Q: The target is an acyl dehydratase from Pseudomonadota: MELDRSLVGSATAPFVVEVEKGAIRAFADAIGDDNRLARDEDFARSKGYGGLVAPPTFPASFRPPERQPWLLGLDEGRILAGEQYFKYARPVVSGDVLTCRLHFVRVDEKAGRSGAMLLVVQELRAADAHGDLVVANGRVVIYRAAGRLPAA

The starting nanobody, numbered sequentially along its chain, is: QVQLQESGGGLVQAGGSLRLSCAASGRTISTMTVGWYRQAPGKEREFVATITSSGRTNYADSVKGRFTISRDNAKNTVYLQMNSLKPEDTAVYYCAAMDERDDDTGRTIHIKYYWGQGTQVTVSS

Backbone model:
């Protein structure tokens, strides 16, 4: 199955993330982030935050409940993670309630050693209760050319 | 700019052990989080284990207690020790290094993934 480029510009249905202190601490532990802002609530509050400050890559844990429509039916063996980025308007803190949507931003085509590759650019955009963007988690998925031995 | 080469795969009987190596060239990976991933036929690539630059490890539930990820920065190499292997562990195993960069404003973080070519692990019953 090939990528349906007519879906560029679409977004998924929204889902809600409630940012909990325990989740922030567990994430910081898993990645070895020693920043006191993510671990010590009294310290974070002393610095003017409303709670623990999530590590900068924490939005990677914001998982859509359903696979995005533009990846449905694609050959899973041809899909590879390429790049990721996080763009902040403000830090994520414990107590945030974020409404998230995953957007299909664009498709870039590149020549690879084994044939053409499609770079599928997606952004998970998390907004606060006022609808203001807090963070965008961009993910570039590589869709490799047909004719390669699938990871089978 | 980073090239990864996996080795150490092969055919092994259930209950056996293998040690995978991921050797990097081009740049040191000592400052990067490095992970092992696997892909069985007809399935998407799945997480196995990661090790951060500070040495913290994380494992998929299906491999906890059986697999150990480690790093040797002097050799620019990351290892996956696989013990008590099961037929369900049969897959191509891939190494990935995650190069994290901040912009100078601190508001954008980029992660570039460098992937190896994979090494086959086959566990016979």
């Amino acid at each position: 199955m090939e990528l349906d480029r007519s879906l560029v510009g679409s977004a998924t249905a929204p889902f809600v993330v409630e940012v909990e202190k325990g989740a922030i601490r567990a994430f910081a532990d898993a990645i070895g982030d020693d920043n006191r802002l993510a671990r010590d609530e009294d310290f974070a509050r002393s610095k003017g935050y409303g709670g623990l400050v999530a590590p900068p890559t924490f939005p990677a844990s914001f998982r859509p409940p359903e696979r995005q429509p533009w990846l449905l039916g694609l050959d899973e063996g041809r899909i590879l993670a390429g790049e990721q980025y996080f763009k902040y308007a403000r830090p994520v803190v414990s107590g945030d309630v974020l409404t998230c949507r995953l957007h299909f931003v664009r498709v870039d085509e590149k020549a690879g050693r084994s044939g053409a590759m499609l770079l599928v650019v997606q952004e998970l955009r998390a907004a606060d209760a006022h609808g203001d963007l807090v963070v965008a988690n961009g993910r570039v998925v590589i869709y490799r050319a047909a004719g390669r031995l699938p990871a089978a | 700019q980073v090239q990864l080469q996996e080795s150490g795969g092969g055919l092994v009987q259930a209950g056996g052990s293998l040690r995978l190596s991921c050797a990097a060239s081009g740049r040191t990976i000592s400052t990067m989080t490095v992970g092992w991933y696997r892909q069985a036929p007809g399935k998407e690539r799945e997480f196995v284990a990661t090790i951060t630059s500070s040495g913290r490890t994380n494992y998929a539930d299906s491999v906890k207690g059986r697999f150990t990820i480690s790093r040797d920065n002097a050799k620019n190499t990351v290892y996956l020790q696989m013990n008590s292997l099961k037929p369900e562990d049969t897959a191509v195993y891939y190494c990935a290094a995650m190069d994290e960069r901040d912009d100078d404003t601190g508001r954008t973080i980029h992660i570039k993934y460098y992937w190896g070519q994979g090494t086959q692990v086959t566990v016979s019953s």

A: The structures and binding effects here are model predictions, so experiments might show something different.

Q: What does R56Y do in the binder's CDR2?

A: R56 hydrogen-bonds to the backbone of target D29 and rests against target G32. With tyrosine, the modelled interaction gets much stronger, and this design becomes the parent. Y56 keeps the G32 contact without the hydrogen bond, while binder I109 gains contact with target Y88. A flat ring probably suits the exposed backbone at a glycine better than a flexible, charged chain does.

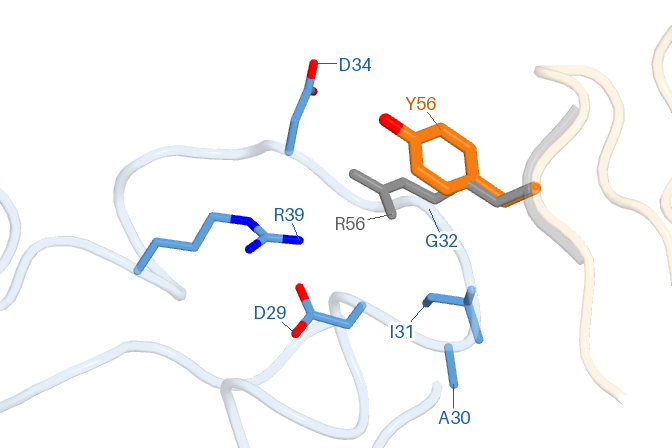
R56Y near target D29 to G32, D34 and R39, with the old side chain gray, the new one orange and target residues blue. Here and below, any dashes link polar atoms that lie close in one sampled model; the text counts only contacts that most of the models share.

Q: What about Y56F together with R107M in CDR3?

A: Y56 lies against target G32, and R107 shares a backbone hydrogen bond with target Y88. The pair ranks higher, and both swaps carry forward. F56 touches target I31 as well as G32, while M107 keeps the backbone bond and adds packing against target Y88 and A89. Extra nonpolar contact may explain the gain, though neither swap can be credited alone.

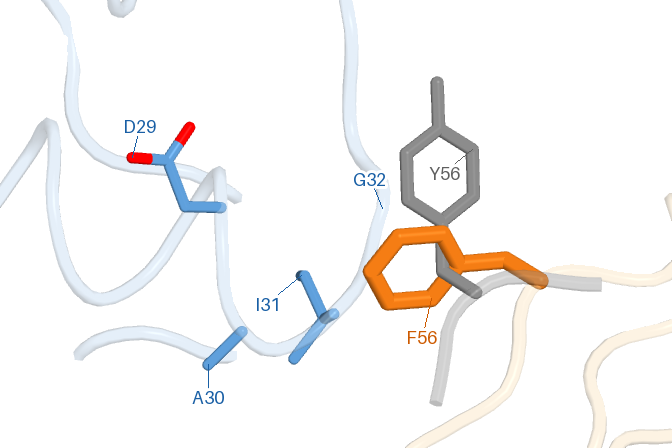
Y56F beside target D29, A30, I31 and G32.

Q: How do N58F in CDR2 and I109Y in CDR3 fare?

A: N58 hydrogen-bonds to the backbone of target A30. I109 sits against target P56 and F86, pairing its backbone with the latter. This design ranks far lower than the parent. F58 trades the hydrogen bond for contact with target A30 and I31, and Y109 adds target T57. Elsewhere, binder E44 loses its salt bridge to target R67, and binder F56 loses I31. The larger side chains may be shifting the binder's fit.

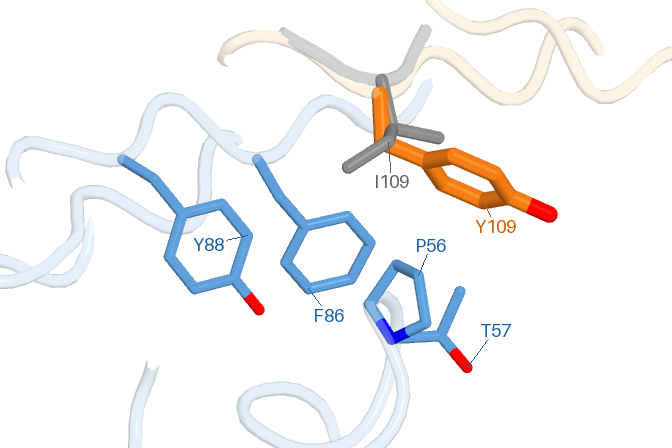
I109Y among target P56, T57, F86 and Y88.

Q: And H110D, further along CDR3?

A: H110 leans on E83 and Y85 in a target strand. The aspartate design is expected to be a much weaker binder. It has no reliable predicted placement, so its contacts are unknown. Putting a negative charge beside E83 while removing a ring from Y85 is a plausible cause.

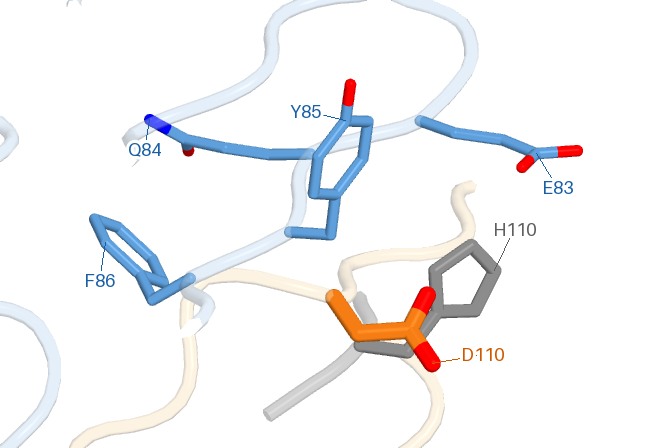
H110D laid onto the parent's pose, with target E83, Q84, Y85 and F86.

Q: Back in CDR2, what happens with F56M?

A: F56 covers target I31 and G32. The modelled interaction gets weaker, so phenylalanine stays. Methionine only grazes target D29, A30 and G32, which suggests that this spot needs a broad, flat face as well as nonpolar character.

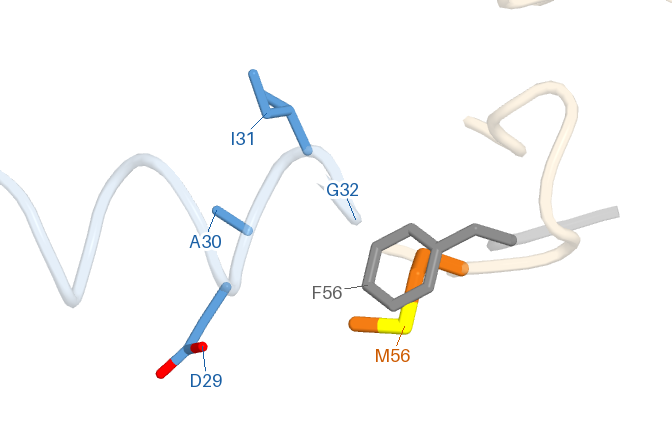
F56M next to target D29, A30, I31 and G32.

Q: What does T108M do in CDR3?

A: T108 touches target K87. The design ranks about the same, and the parent is kept. M108 touches the same lysine, so the longer side chain seems to find nothing extra.

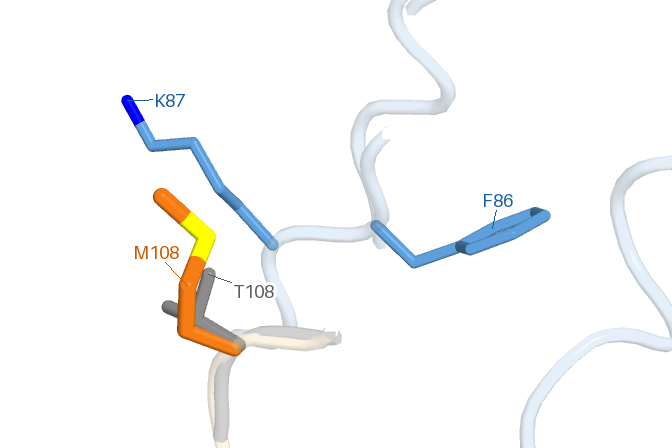
T108M alongside target F86 and K87.

Q: How does N58F do alone?

A: N58 has that hydrogen bond to the backbone of target A30, in a helix. The swap ranks lower. F58 rests on A30 but cannot donate a hydrogen bond, and the packing apparently fails to compensate. The drop is larger when I109Y accompanies it, suggesting that the tyrosine has a cost of its own.

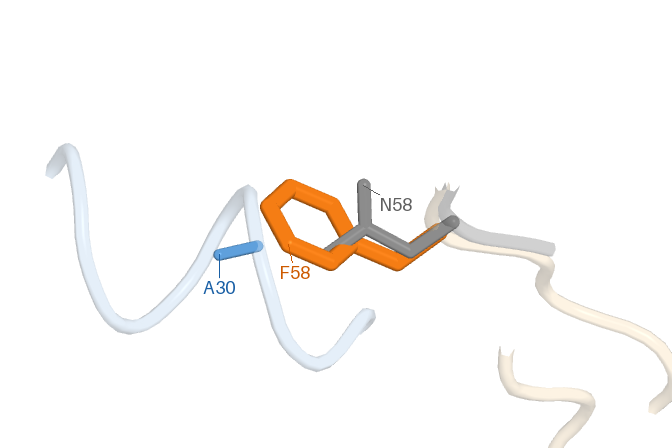
N58F beside target A30.

Q: What about I111H in CDR3?

A: I111 pairs its backbone with target Q84. With histidine, the modelled interaction gets far weaker, and no dependable binding arrangement emerges. The backbone bond alone does not explain this, since histidine could make it too. Perhaps a polar ring fits poorly in the space isoleucine occupies.

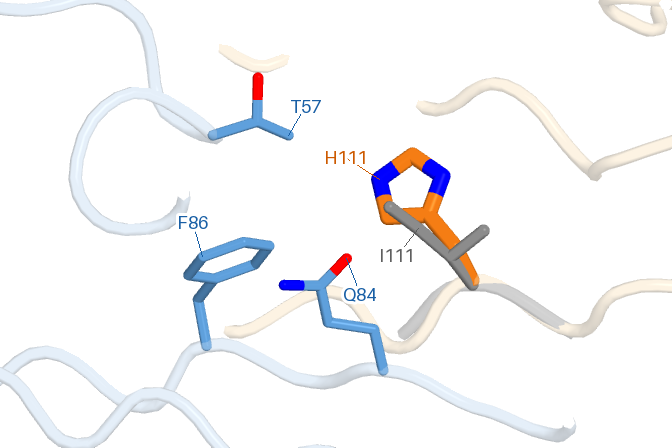
I111H laid onto the parent's pose, with target T57, Q84 and F86.

Q: And I111L at the same position?

A: This starts from the same backbone pairing with target Q84. Leucine also ranks far lower, and the binder's placement is again uncertain. Since leucine matches isoleucine in size and nonpolar character, shape probably matters. Isoleucine branches next to the backbone, which favors an extended strand, and both replacements lack that feature.

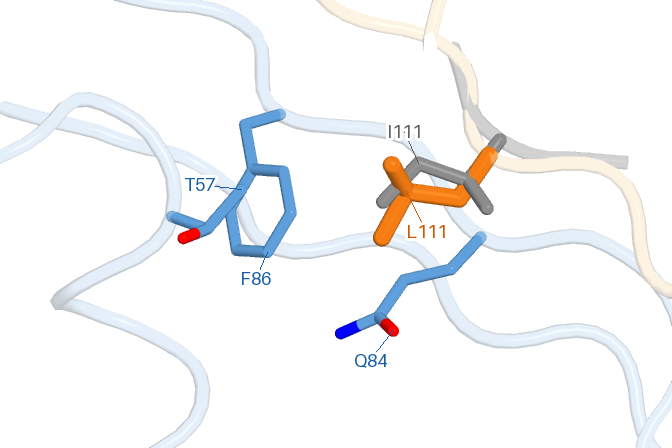
I111L near target T57, Q84 and F86.

Q: What comes of combining F56R with Y113F in CDR3?

A: F56 contacts target I31 and G32. Y113 lies across target A81, G82 and E83, with a backbone bond to G82. This design is expected to be a much weaker binder. R56 touches G32 and regains the bond to target D29 but loses I31, while F113 loses only A81. The earlier comparison of arginine with tyrosine makes R56 a likely contributor, and the effect of Y113F alone remains unknown.

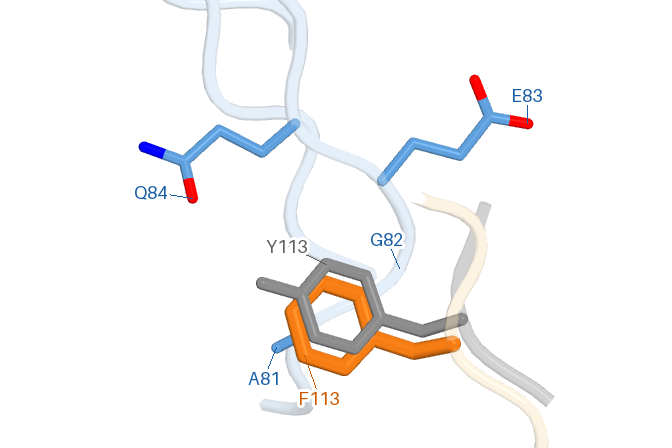
Y113F with target A81, G82, E83 and Q84.

Q: How about M107K with H110Q?

A: M107 packs against target Y88 and A89, and H110 against target E83 and Y85. Together the swaps rank far lower. K107 retains only the backbone bond to Y88, Q110 touches only Y85, and binder R45 loses contact with target L80. Thinner packing along the strand is the likely cause, but the blame cannot be divided between the swaps.

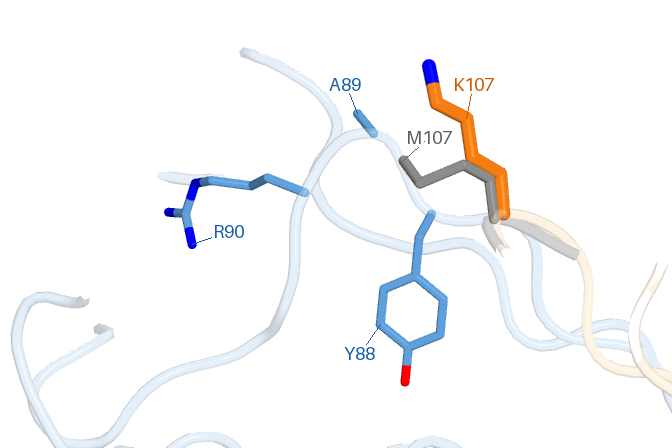
M107K near target Y88, A89 and R90.

Q: What do M107F and I109M do together?

A: M107 rests on target Y88 and A89, and I109 on target P56 and F86. The modelled interaction gets weaker. Both backbone bonds survive, but F107 loses methionine's packing, and M109 exchanges P56 for target T57 while keeping F86. Both replacements are nonpolar, so shape seems to matter at one or both positions.

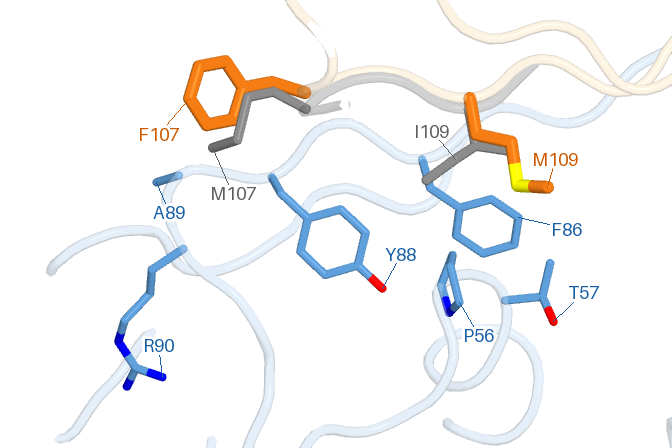
I109M and M107F with target P56, T57, F86, Y88, A89 and R90.

Q: And M107V by itself?

A: M107 again starts with its backbone bond to target Y88 and its packing against Y88 and A89. With valine, the design ranks far lower. V107 keeps both interactions with Y88 but misses A89, and binder Y113 loses contact with target E83. Valine may be too short, whereas methionine offers flexible reach without a charge or a rigid ring.

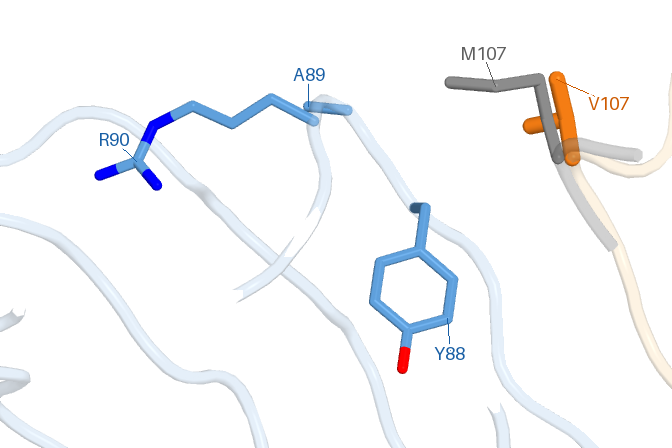
M107V beside target Y88, A89 and R90.

Q: What does E100R do in CDR3?

A: E100 only brushes target T57. The arginine design is expected to be a stronger binder and becomes the parent. R100 makes just glancing contact with target P56 and T57, so the contacts do not explain the gain. Longer-range electrostatics or a change in the binder loop's shape could contribute.

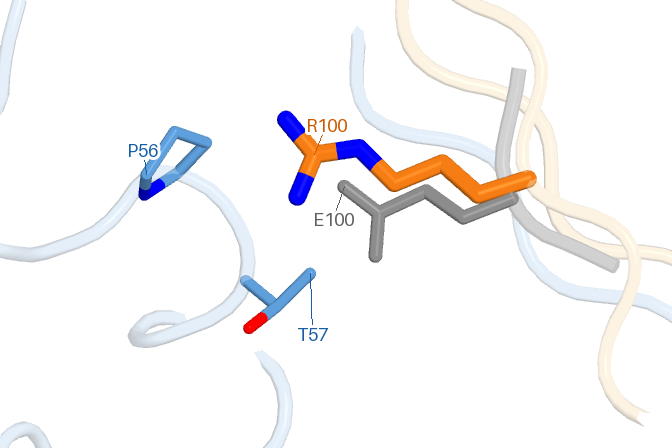
E100R near target P56 and T57.

Q: From that parent, how do R100M and K112Y in CDR3 fare?

A: R100 skims target P56 and T57, and K112 scarcely reaches target G82 and E83. The modelled interaction gets much weaker, so the parent stays. M100 grazes T57 and Y112 settles against E83. Binder H110 gains a hydrogen bond to E83, while binder I109 loses target Y88. Removing two positive charges, one near the acidic E83, may outweigh the new contacts, though neither swap is isolated here.

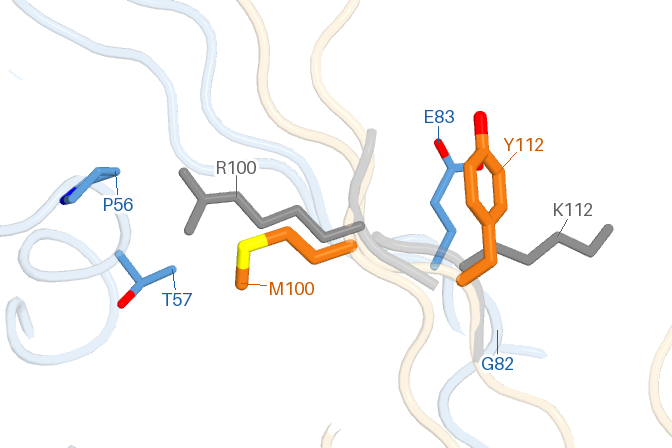
K112Y and R100M with target P56, T57, G82 and E83.

Q: Which design ranks highest overall?

A: It carries R56F, E100R and R107M relative to the start. It ranks far higher than the start, and its interface is predicted with confidence. Its sequence is: QVQLQESGGGLVQAGGSLRLSCAASGRTISTMTVGWYRQAPGKEREFVATITSSGFTNYADSVKGRFTISRDNAKNTVYLQMNSLKPEDTAVYYCAAMDRRDDDTGMTIHIKYYWGQGTQVTVSS

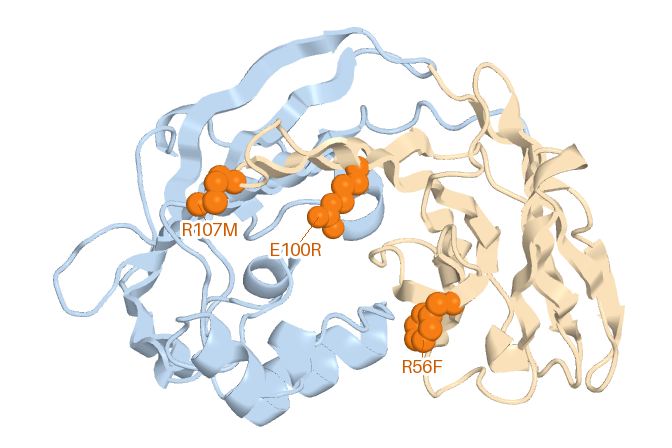
The whole final complex, with the target pale blue, the binder pale orange and side chains that differ from the start as orange spheres.

Q: What does this target want from a binder?

A: The predictions favor a CDR3 running along the target's strand, with binder M107, I109, I111 and Y113 making backbone bonds to target Y88, F86, Q84 and G82, respectively. Binder framework residues R45 and W115 add packing against target L80.

Along the binder's CDR3, they favor a long, flexible, nonpolar side chain at 107, histidine at 110 against target Y85, and isoleucine at 111 and probably 109. Position 108 accepts threonine or methionine, and arginine is preferred to glutamate at 100. In CDR2, they favor an aromatic ring at 56 over target I31 and G32, and a small hydrogen-bond donor at 58 for the backbone of target A30.

The binder swaps they argue against are arginine or methionine at 56, phenylalanine at 58, valine at 107, aspartate at 110, and histidine or even leucine at 111. On the less direct evidence of paired swaps, they also discourage a bulky ring at 109 and removing the positive charges at 100 and 112 together.